# Changing a minibinder against RRP4

The target is exosome complex component RRP4: MSLEIAGPSNFKELDIVATERRVPENKLIVPGAKVTSNPDFMRGHGTYMRDDNLIASVAGTVEQVNKLVSVRPLKSRYNGEIGDVVIGRVTEVQQKRWKVETNSRLNSTLLLSSVNLPGGELRRKSVEDERMMREYLKEGDLISAEVQKVHSDGQLSLHTRNLRYGKLSQGTLVKISPYLVKRRKSHFHTLPYGVSVIFGCNGYIWIAPVASEEQNMTGGYSQNLEEVIPMKIRTVIARVANCVNILAMHHIPLYDTTVVLAYDASLNSEIKDLLKLESSANIATEVALQLEKNC

The starting binder is: SEERDLAYKVVEQNLEYKGLSLKVFVKQKGEDIKLLLDYDEDVDKELFKEALIEVLKFNVPEEYVEVLADIVLERFFEN

Predicted complex (target, then binder):
Amino acid sequence: MSLEIAGPSNFKELDIVATERRVPENKLIVPGAKVTSNPDFMRGHGTYMRDDNLIASVAGTVEQVNKLVSVRPLKSRYNGEIGDVVIGRVTEVQQKRWKVETNSRLNSTLLLSSVNLPGGELRRKSVEDERMMREYLKEGDLISAEVQKVHSDGQLSLHTRNLRYGKLSQGTLVKISPYLVKRRKSHFHTLPYGVSVIFGCNGYIWIAPVASEEQNMTGGYSQNLEEVIPMKIRTVIARVANCVNILAMHHIPLYDTTVVLAYDASLNSEIKDLLKLESSANIATEVALQLEKNC
Amino acid sequence: SEERDLAYKVVEQNLEYKGLSLKVFVKQKGEDIKLLLDYDEDVDKELFKEALIEVLKFNVPEEYVEVLADIVLERFFEN
Repeated sequence: MSLEIAGPSNFKELDIVATERRVPENKLIVPGAKVTSNPDFMRGHGTYMRDDNLIASVAGTVEQVNKLVSVRPLKSRYNGEIGDVVIGRVTEVQQKRWKVETNSRLNSTLLLSSVNLPGGELRRKSVEDERMMREYLKEGDLISAEVQKVHSDGQLSLHTRNLRYGKLSQGTLVKISPYLVKRRKSHFHTLPYGVSVIFGCNGYIWIAPVASEEQNMTGGYSQNLEEVIPMKIRTVIARVANCVNILAMHHIPLYDTTVVLAYDASLNSEIKDLLKLESSANIATEVALQLEKNC
Repeated sequence: SEERDLAYKVVEQNLEYKGLSLKVFVKQKGEDIKLLLDYDEDVDKELFKEALIEVLKFNVPEEYVEVLADIVLERFFEN
């Protein structure tokens, strides 16, 4: 086992580590290139049929799972849609707005007037509110928000006017490809294990303890920072996070049902062993079987 | 014969522990673990050790947690 640990004095090494899949360069392909002419293979993501040949529709890496052949894009950016639930990281505090990284081409904007501050009220912004912006959200903070507007250049405007949105504090963030997140009526789910999950449409997945009713009413800005999450809940969070990674590794759509199926299938293995090839493949197979049986 | 079979994990773990905010960026490939820690530099050494132990419990074998915590403290607070 090798262990590498770095602290704040290496802040340039704190650049957000994008989820990186191991990519053999000899499998790179460009749009329009033939992936295979073998009729035994099935179309996966990033492919289409032309003259009995499977053709790449995007640039990326060729992946094969059994008879399914897919092309995974080299980098998957989020294309925002109005009403989408997203998770973002505050990158800059400006005079009347925050800039938020949301896995989109451009950083998104959260206006001070679009935030539901502690007390549950939207109110006229004041000079004092402008001075207090770093007390509400500072660089590095995570938030959940909704896409309010998509501008012509692709920039997103966000809001947190519903109390279920706001500052995120304790939990685990998992970054996956946005295309794997299944669009659902709700992206906020309480799992039967005492944790909640936010399935960000931008591929950012947040796993945390179930918030108290009081915390939900304040938007997360007034949370007690001295609270300690019980070890049992931290164990569940860690297992759910690994299950999300397993589902992503095997291209299984991510939503509450698949996470629960993966979690239940994972209970035969230790958390630290879940991402080993045999364990992850067994879990993915069980999830796929259950989905087929129920659909 | 291919290394594509190695486990891969990239997560961010955010912990609030007795008033300390700690962000841990975890990258794991097989048995190789990289942790990047983000915290306020004006942290109490003993409080930081307690929070670090909570992080290590889920990222390394339990028998190594205390030893690794001590090594990290020595590295971060010696100079």

All structures and binding outcomes here come from prediction, and none has been measured.

## 1. Asn14 to His

Binder Asn14 pairs backbones with target Gly171 and rests against Trp206. Suppose His were present instead. Would the binder be poorer?

No, it is predicted to be about as good, so the starting design remains the template, the best design so far. His keeps both contacts and adds target Leu142, to no apparent benefit.

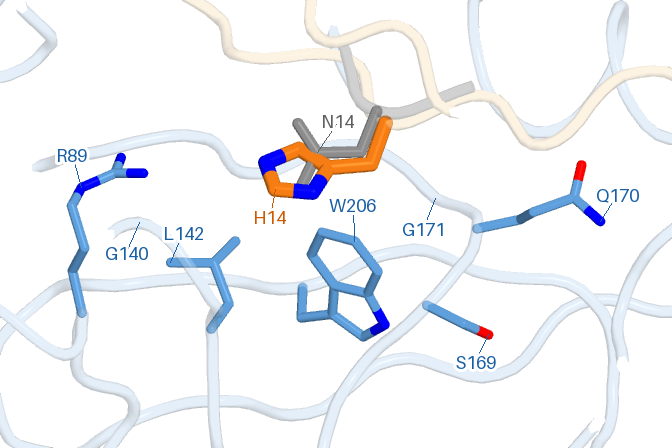
Asn14 to His (old side chain gray, new orange) is shown with target Leu142, Gly171 and Trp206 (blue). Dashes in these pictures mark polar contacts in a single prediction; the discussion ignores those that don't recur across predictions.

## 2. Glu12 to Ser, Tyr39 to Phe

Binder Glu12 forms a salt bridge with target Arg89 and pairs backbones with Leu173, while binder Tyr39 touches target Pro8. Is the binder improved by Ser12 and Phe39?

It appears not; predicted binding worsens. No reliable pose emerges. Losing the salt bridge is a plausible cause, but neither change is tested alone.

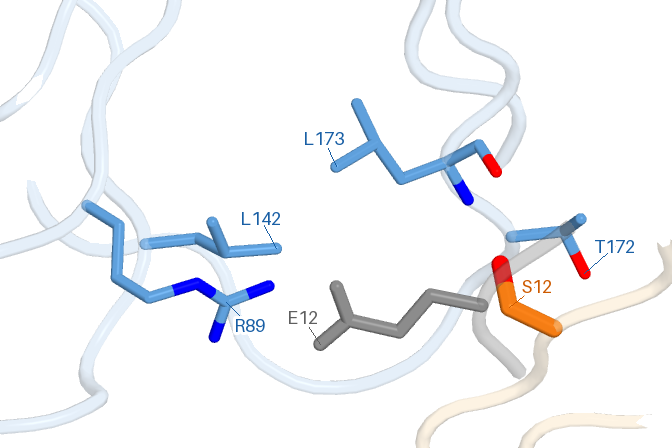
Glu12 to Ser is overlaid on the template's pose near target Arg89 and Leu173.

## 3. Leu6 to Glu, Tyr64 to Leu

Binder Leu6 has no consistent target contact, and binder Tyr64 touches target Met1. What do Glu6 and Leu64 do to affinity?

They reduce predicted affinity. The mutant's placement is uncertain, and either change could be responsible.

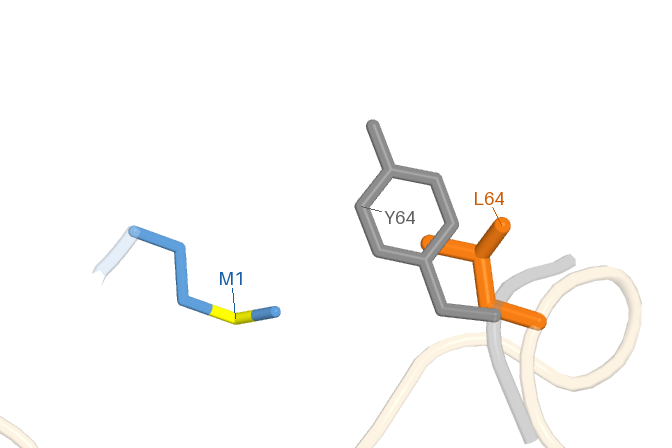
Tyr64 to Leu is overlaid on the template's pose beside target Met1.

## 4. Asp38 to Glu

Asp38, on the binder's third strand, only grazes target Phe11. Does Glu confer improved recognition?

No, predicted recognition worsens, with no dependable pose. Glu keeps the charge and adds length, and the faint original contact does not explain the loss.

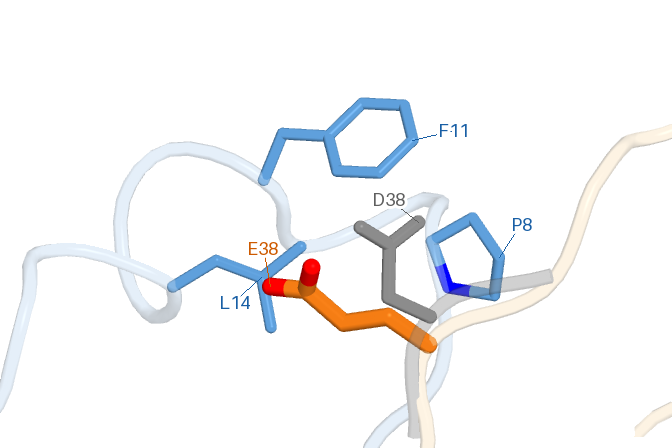
Asp38 to Glu is overlaid on the template's pose near target Pro8 and Phe11.

## 5. Leu37 to Ala

Binder Leu37 lies against target Ile5 and pairs backbones with Ala6. In what direction, if any, would Ala move binding?

Downward, in the prediction, and the pose becomes uncertain. Ala can still make backbone hydrogen bonds, so the missing hydrophobic bulk probably matters.

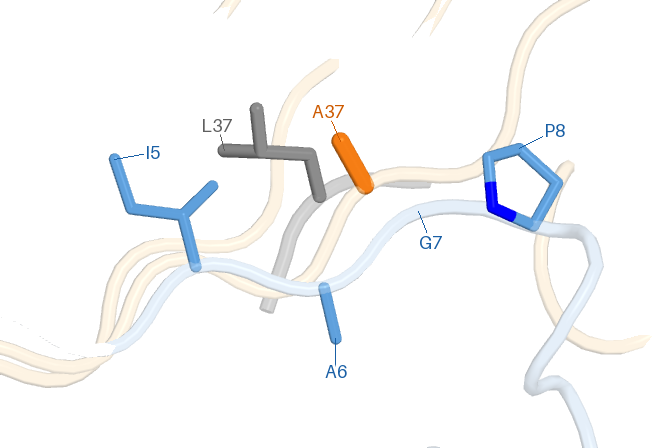
Leu37 to Ala is overlaid on the template's pose beside target Ile5 and Ala6.

## 6. Lys18 to Glu

Lys18, in a binder loop, brushes target Glu226 and Val228. Is Glu tolerated without loss of affinity?

No, predicted affinity falls. No clear pose is found, but repulsion from target Glu226 is a reasonable guess.

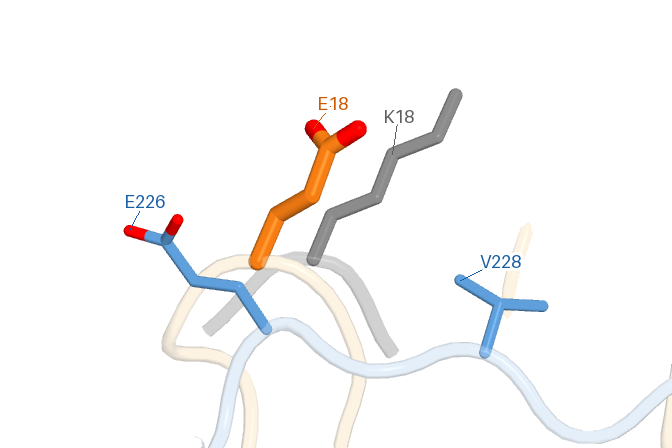
Lys18 to Glu is overlaid on the template's pose near target Glu226 and Val228.

## 7. Val11 to Asn, Val72 to Ile

Binder Val11 lightly meets target Thr172, Leu173, Val174 and Asn245, and binder Val72 touches target Ile5. With Asn11 and Ile72, would the binder be poorer?

Yes, it is predicted to be poorer, and its placement is unreliable. Asn suits a strand less well than Val, which may contribute, though the two changes are not separated.

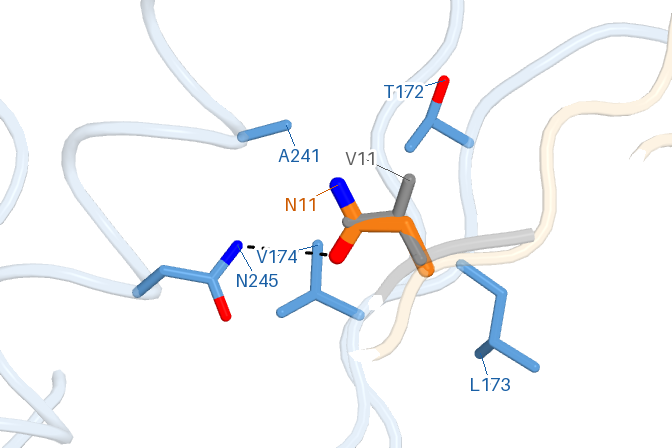
Val11 to Asn is shown with target Thr172, Val174 and Asn245.

## 8. Phe58 to Leu

Phe58, on the binder's first helix, sits against a target helix at Met231, Arg234, Thr235 and Ala238. Is the binder improved by Leu?

It appears so: predicted binding improves, and this mutant becomes the template. Leu keeps all these partners except Ala238, while binder Leu15 gains target Arg234 and binder Glu54 gains target Met231. The smaller hydrophobic side chain may let its neighbours settle closer.

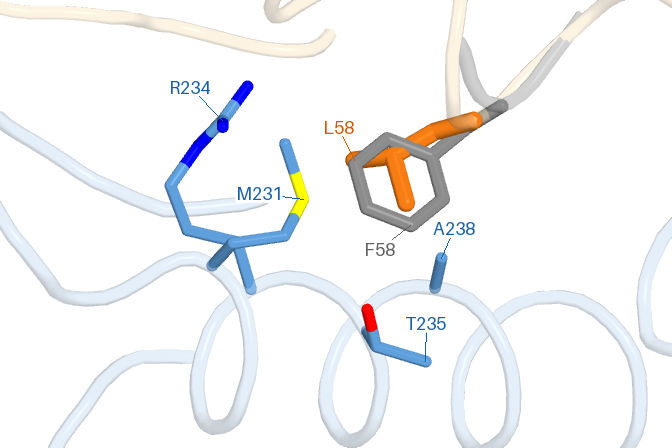
Phe58 to Leu is shown with target Met231, Arg234, Thr235 and Ala238.

## 9. Tyr64 to Phe

Tyr64, on the binder's second helix, touches target Met1. What does Phe do to affinity?

It leaves predicted affinity about the same, and the template keeps Tyr. Phe still meets target Met1, suggesting that the hydroxyl is dispensable.

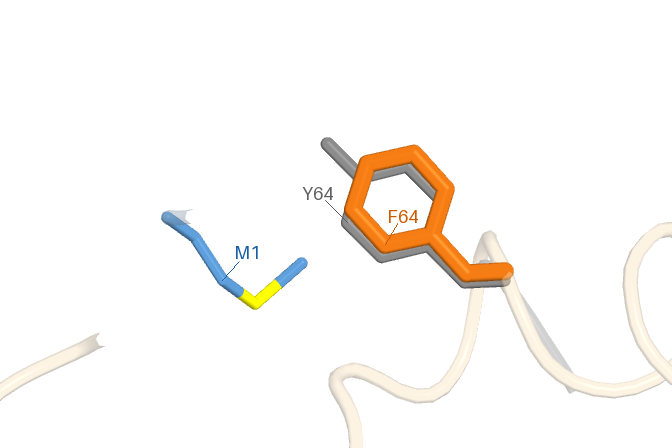
Tyr64 to Phe is shown beside target Met1.

## 10. Lys34 to Ser

Binder Lys34 lies along target Glu4 and forms a salt bridge with it. Does Ser improve recognition?

No, predicted recognition is far worse, without a trustworthy pose. Short, neutral Ser cannot supply the charge pair that probably steadies the adjoining strands.

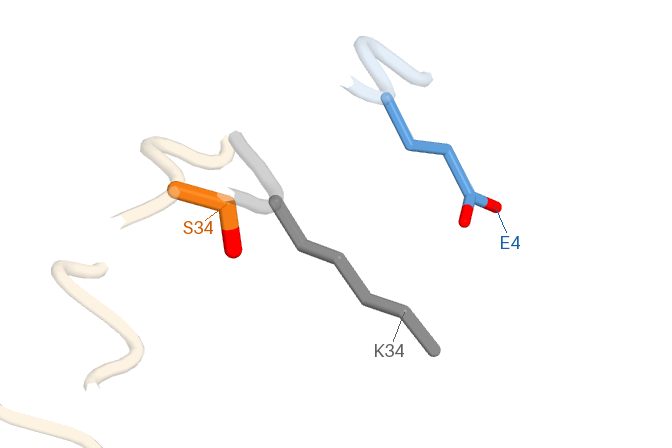
Lys34 to Ser is overlaid on the template's pose beside target Glu4.

## 11. Leu15 to Ser, Leu36 to Val

Binder Leu15 touches target Arg234, and binder Leu36 meets target Ala6, Gly7, Asn10, Phe11 and Leu14. Which way, if at all, would Ser15 and Val36 move binding?

Sharply downward, as modelled, with no settled pose. Both changes remove hydrophobic surface, so either could contribute.

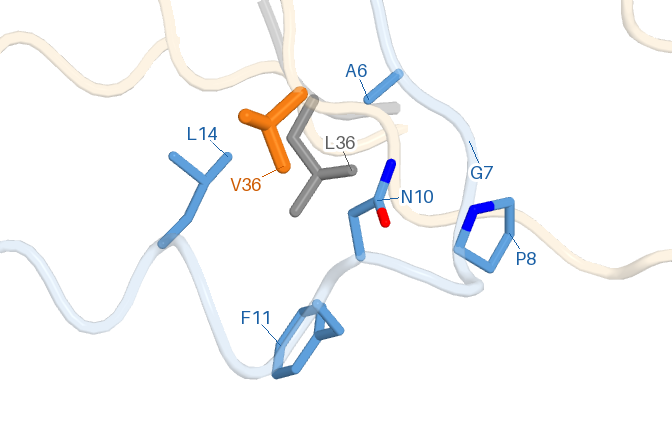
Leu36 to Val is overlaid on the template's pose near target Ala6, Phe11 and Leu14.

## 12. Glu12 to Tyr

Binder Glu12 pairs its charge with target Arg89 and its backbone with target Leu173. Is Tyr tolerated without loss of affinity?

No, predicted affinity drops steeply, and the pose is uncertain. Neither Tyr nor the earlier Ser can form the salt bridge, which suggests that the negative charge matters.

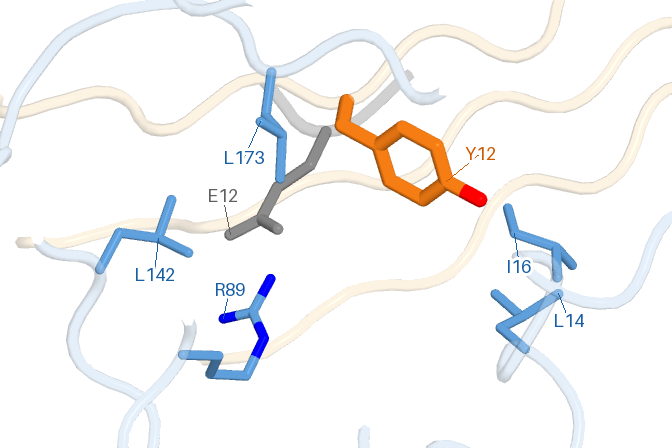
Glu12 to Tyr is overlaid on the template's pose near target Arg89 and Leu173.

## 13. Gln13 to Asp, Glu16 to Phe

Binder Gln13 skims target Gly171 and Thr172. Binder Glu16 touches target Gln170 and Leu225, with a backbone hydrogen bond to the former. Suppose Asp13 and Phe16 were present. Would the binder be poorer?

No, it is predicted to be far better and becomes the template. Asp13 hydrogen-bonds to target Thr172, while Phe16 keeps the old contacts and adds target Ser169, Gln223 and Asn224. The backbone of binder Gly19 gains a hydrogen bond to target Glu226, though some contacts elsewhere disappear. Both Asp's hydrogen bond and the ring's broad surface may help.

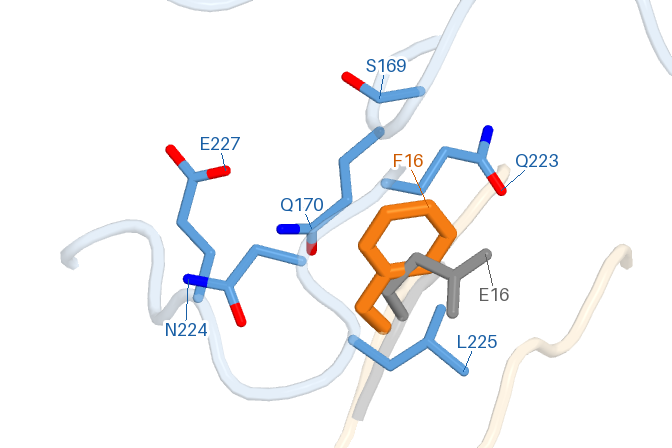
Glu16 to Phe is shown with target Ser169, Gln170, Gln223, Asn224 and Leu225.

## 14. Glu54 to Gln

Binder Glu54 holds target Arg234 through a salt bridge and a backbone hydrogen bond. Is the binder improved by Gln?

It appears not; predicted binding worsens greatly. Gln only brushes target Met231 and Arg234, the pose shifts, and binder Asp13 leaves target Thr172 to pair with Arg234. Since Gln is similar in size to Glu, the charge probably anchors this helix.

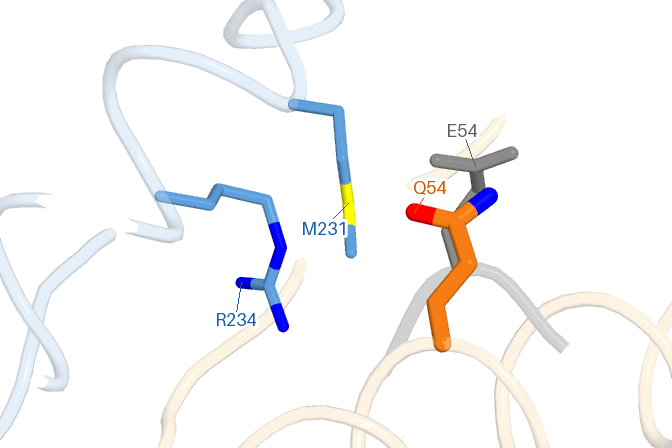
Glu54 to Gln is shown with target Met231 and Arg234.

## 15. Phe16 to Met, Leu35 to Ile

Binder Phe16 spans the target loops around Gln170 and Leu225, and binder Leu35 pairs backbones with target Glu4 and Ala6. What do Met16 and Ile35 do to affinity?

They greatly reduce predicted affinity. Ile keeps the pairing and touches target Leu3, whereas Met loses target Ser169, Gln223 and Asn224. Its contacts resemble those of the original Glu, making the lost ring the likelier cause, though Ile may contribute.

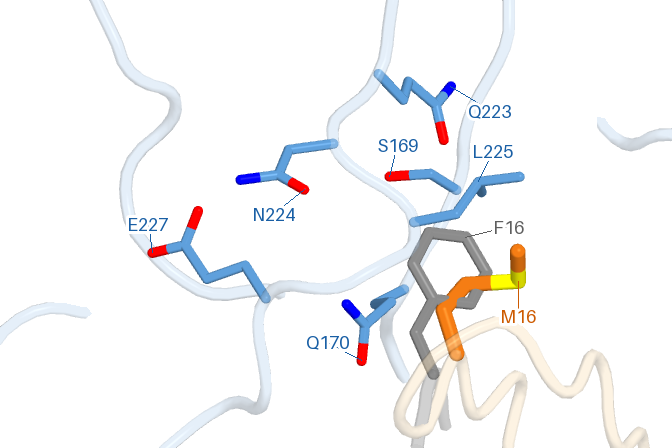
Phe16 to Met is shown with target Ser169, Gln170, Gln223, Asn224 and Leu225.

## 16. Leu36 to Val, Leu37 to Ile

Binder Leu36 touches target Ala6 and Leu14, and binder Leu37 pairs backbones with that Ala6. Do Val36 and Ile37 confer improved recognition?

Yes, predicted recognition improves, and the mutant becomes the template. Those contacts persist, Val adds target Asn10 and Phe11, and a few contacts elsewhere are lost. Both new residues are beta-branched and may favor the strand. In hindsight, Ser15 looks the likelier culprit in mutant 11, although the templates differ.

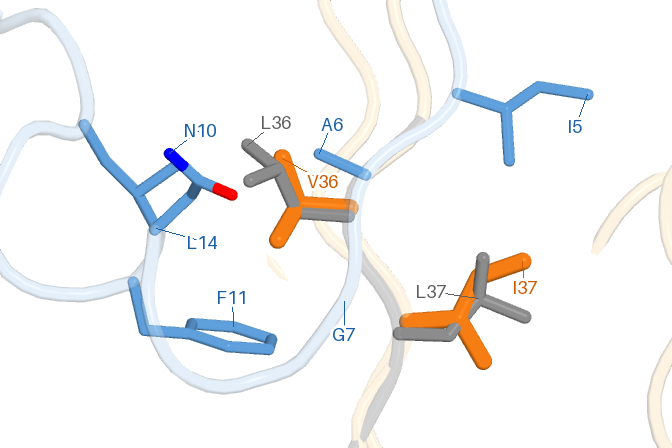
Leu36 to Val and Leu37 to Ile are shown with target Ile5, Ala6, Asn10, Phe11 and Leu14.

## 17. Lys9 to His, Gly19 to Val

Binder Lys9 hydrogen-bonds to target Asn242 and touches Leu275. The backbone of binder Gly19 bonds to target Leu225 and Glu226. In what direction, if any, would His9 and Val19 move binding?

Far downward, by prediction, with no convincing pose. Val may distort a loop that relies on glycine's flexibility, or His may fail to reach target Asn242.

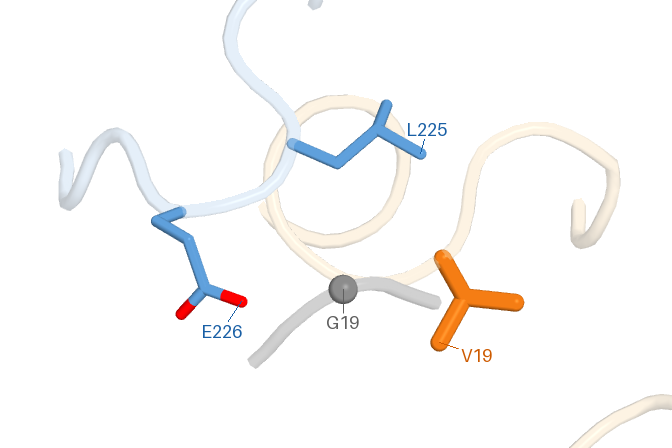
Gly19 to Val is overlaid on the template's pose near target Leu225 and Glu226.

## What this target wants

The best design is mutant 16, predicted to bind far better than the start. It carries Gln13 to Asp, Glu16 to Phe, Leu36 to Val, Leu37 to Ile and Phe58 to Leu.

Its sequence is: SEERDLAYKVVEDNLFYKGLSLKVFVKQKGEDIKLVIDYDEDVDKELFKEALIEVLKLNVPEEYVEVLADIVLERFFEN

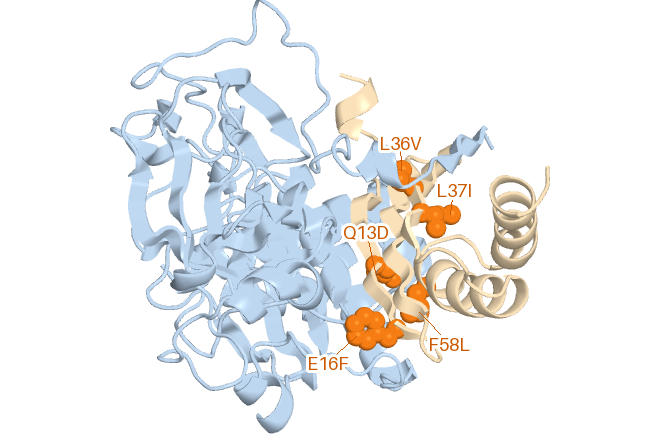
The final complex shows the target in pale blue and the binder in pale orange, with changed side chains as orange spheres.

The predictions favor two stretches of backbone pairing: binder positions 12 and 14 with target Leu173 and Gly171, and binder positions 33, 35 and 37 with target Ser2, Glu4 and Ala6. They also favor complementary charges, with binder Glu12, Lys34 and Glu54 facing target Arg89, Glu4 and Arg234, respectively.

On the binder, they prefer Leu over Phe at 58 and a sizeable hydrophobic side chain at 37. Asp13 with aromatic Phe16, and Val36 with Ile37, are supported as pairs. Position 14 accepts His, and 64 accepts either Tyr or Phe.

The predictions argue against removing those three binder charges, shrinking position 37 to Ala, or placing Glu at 18 or 38. Less certainly, because the evidence comes from paired changes, they favor keeping binder Lys9, Val11, Leu15 and Gly19.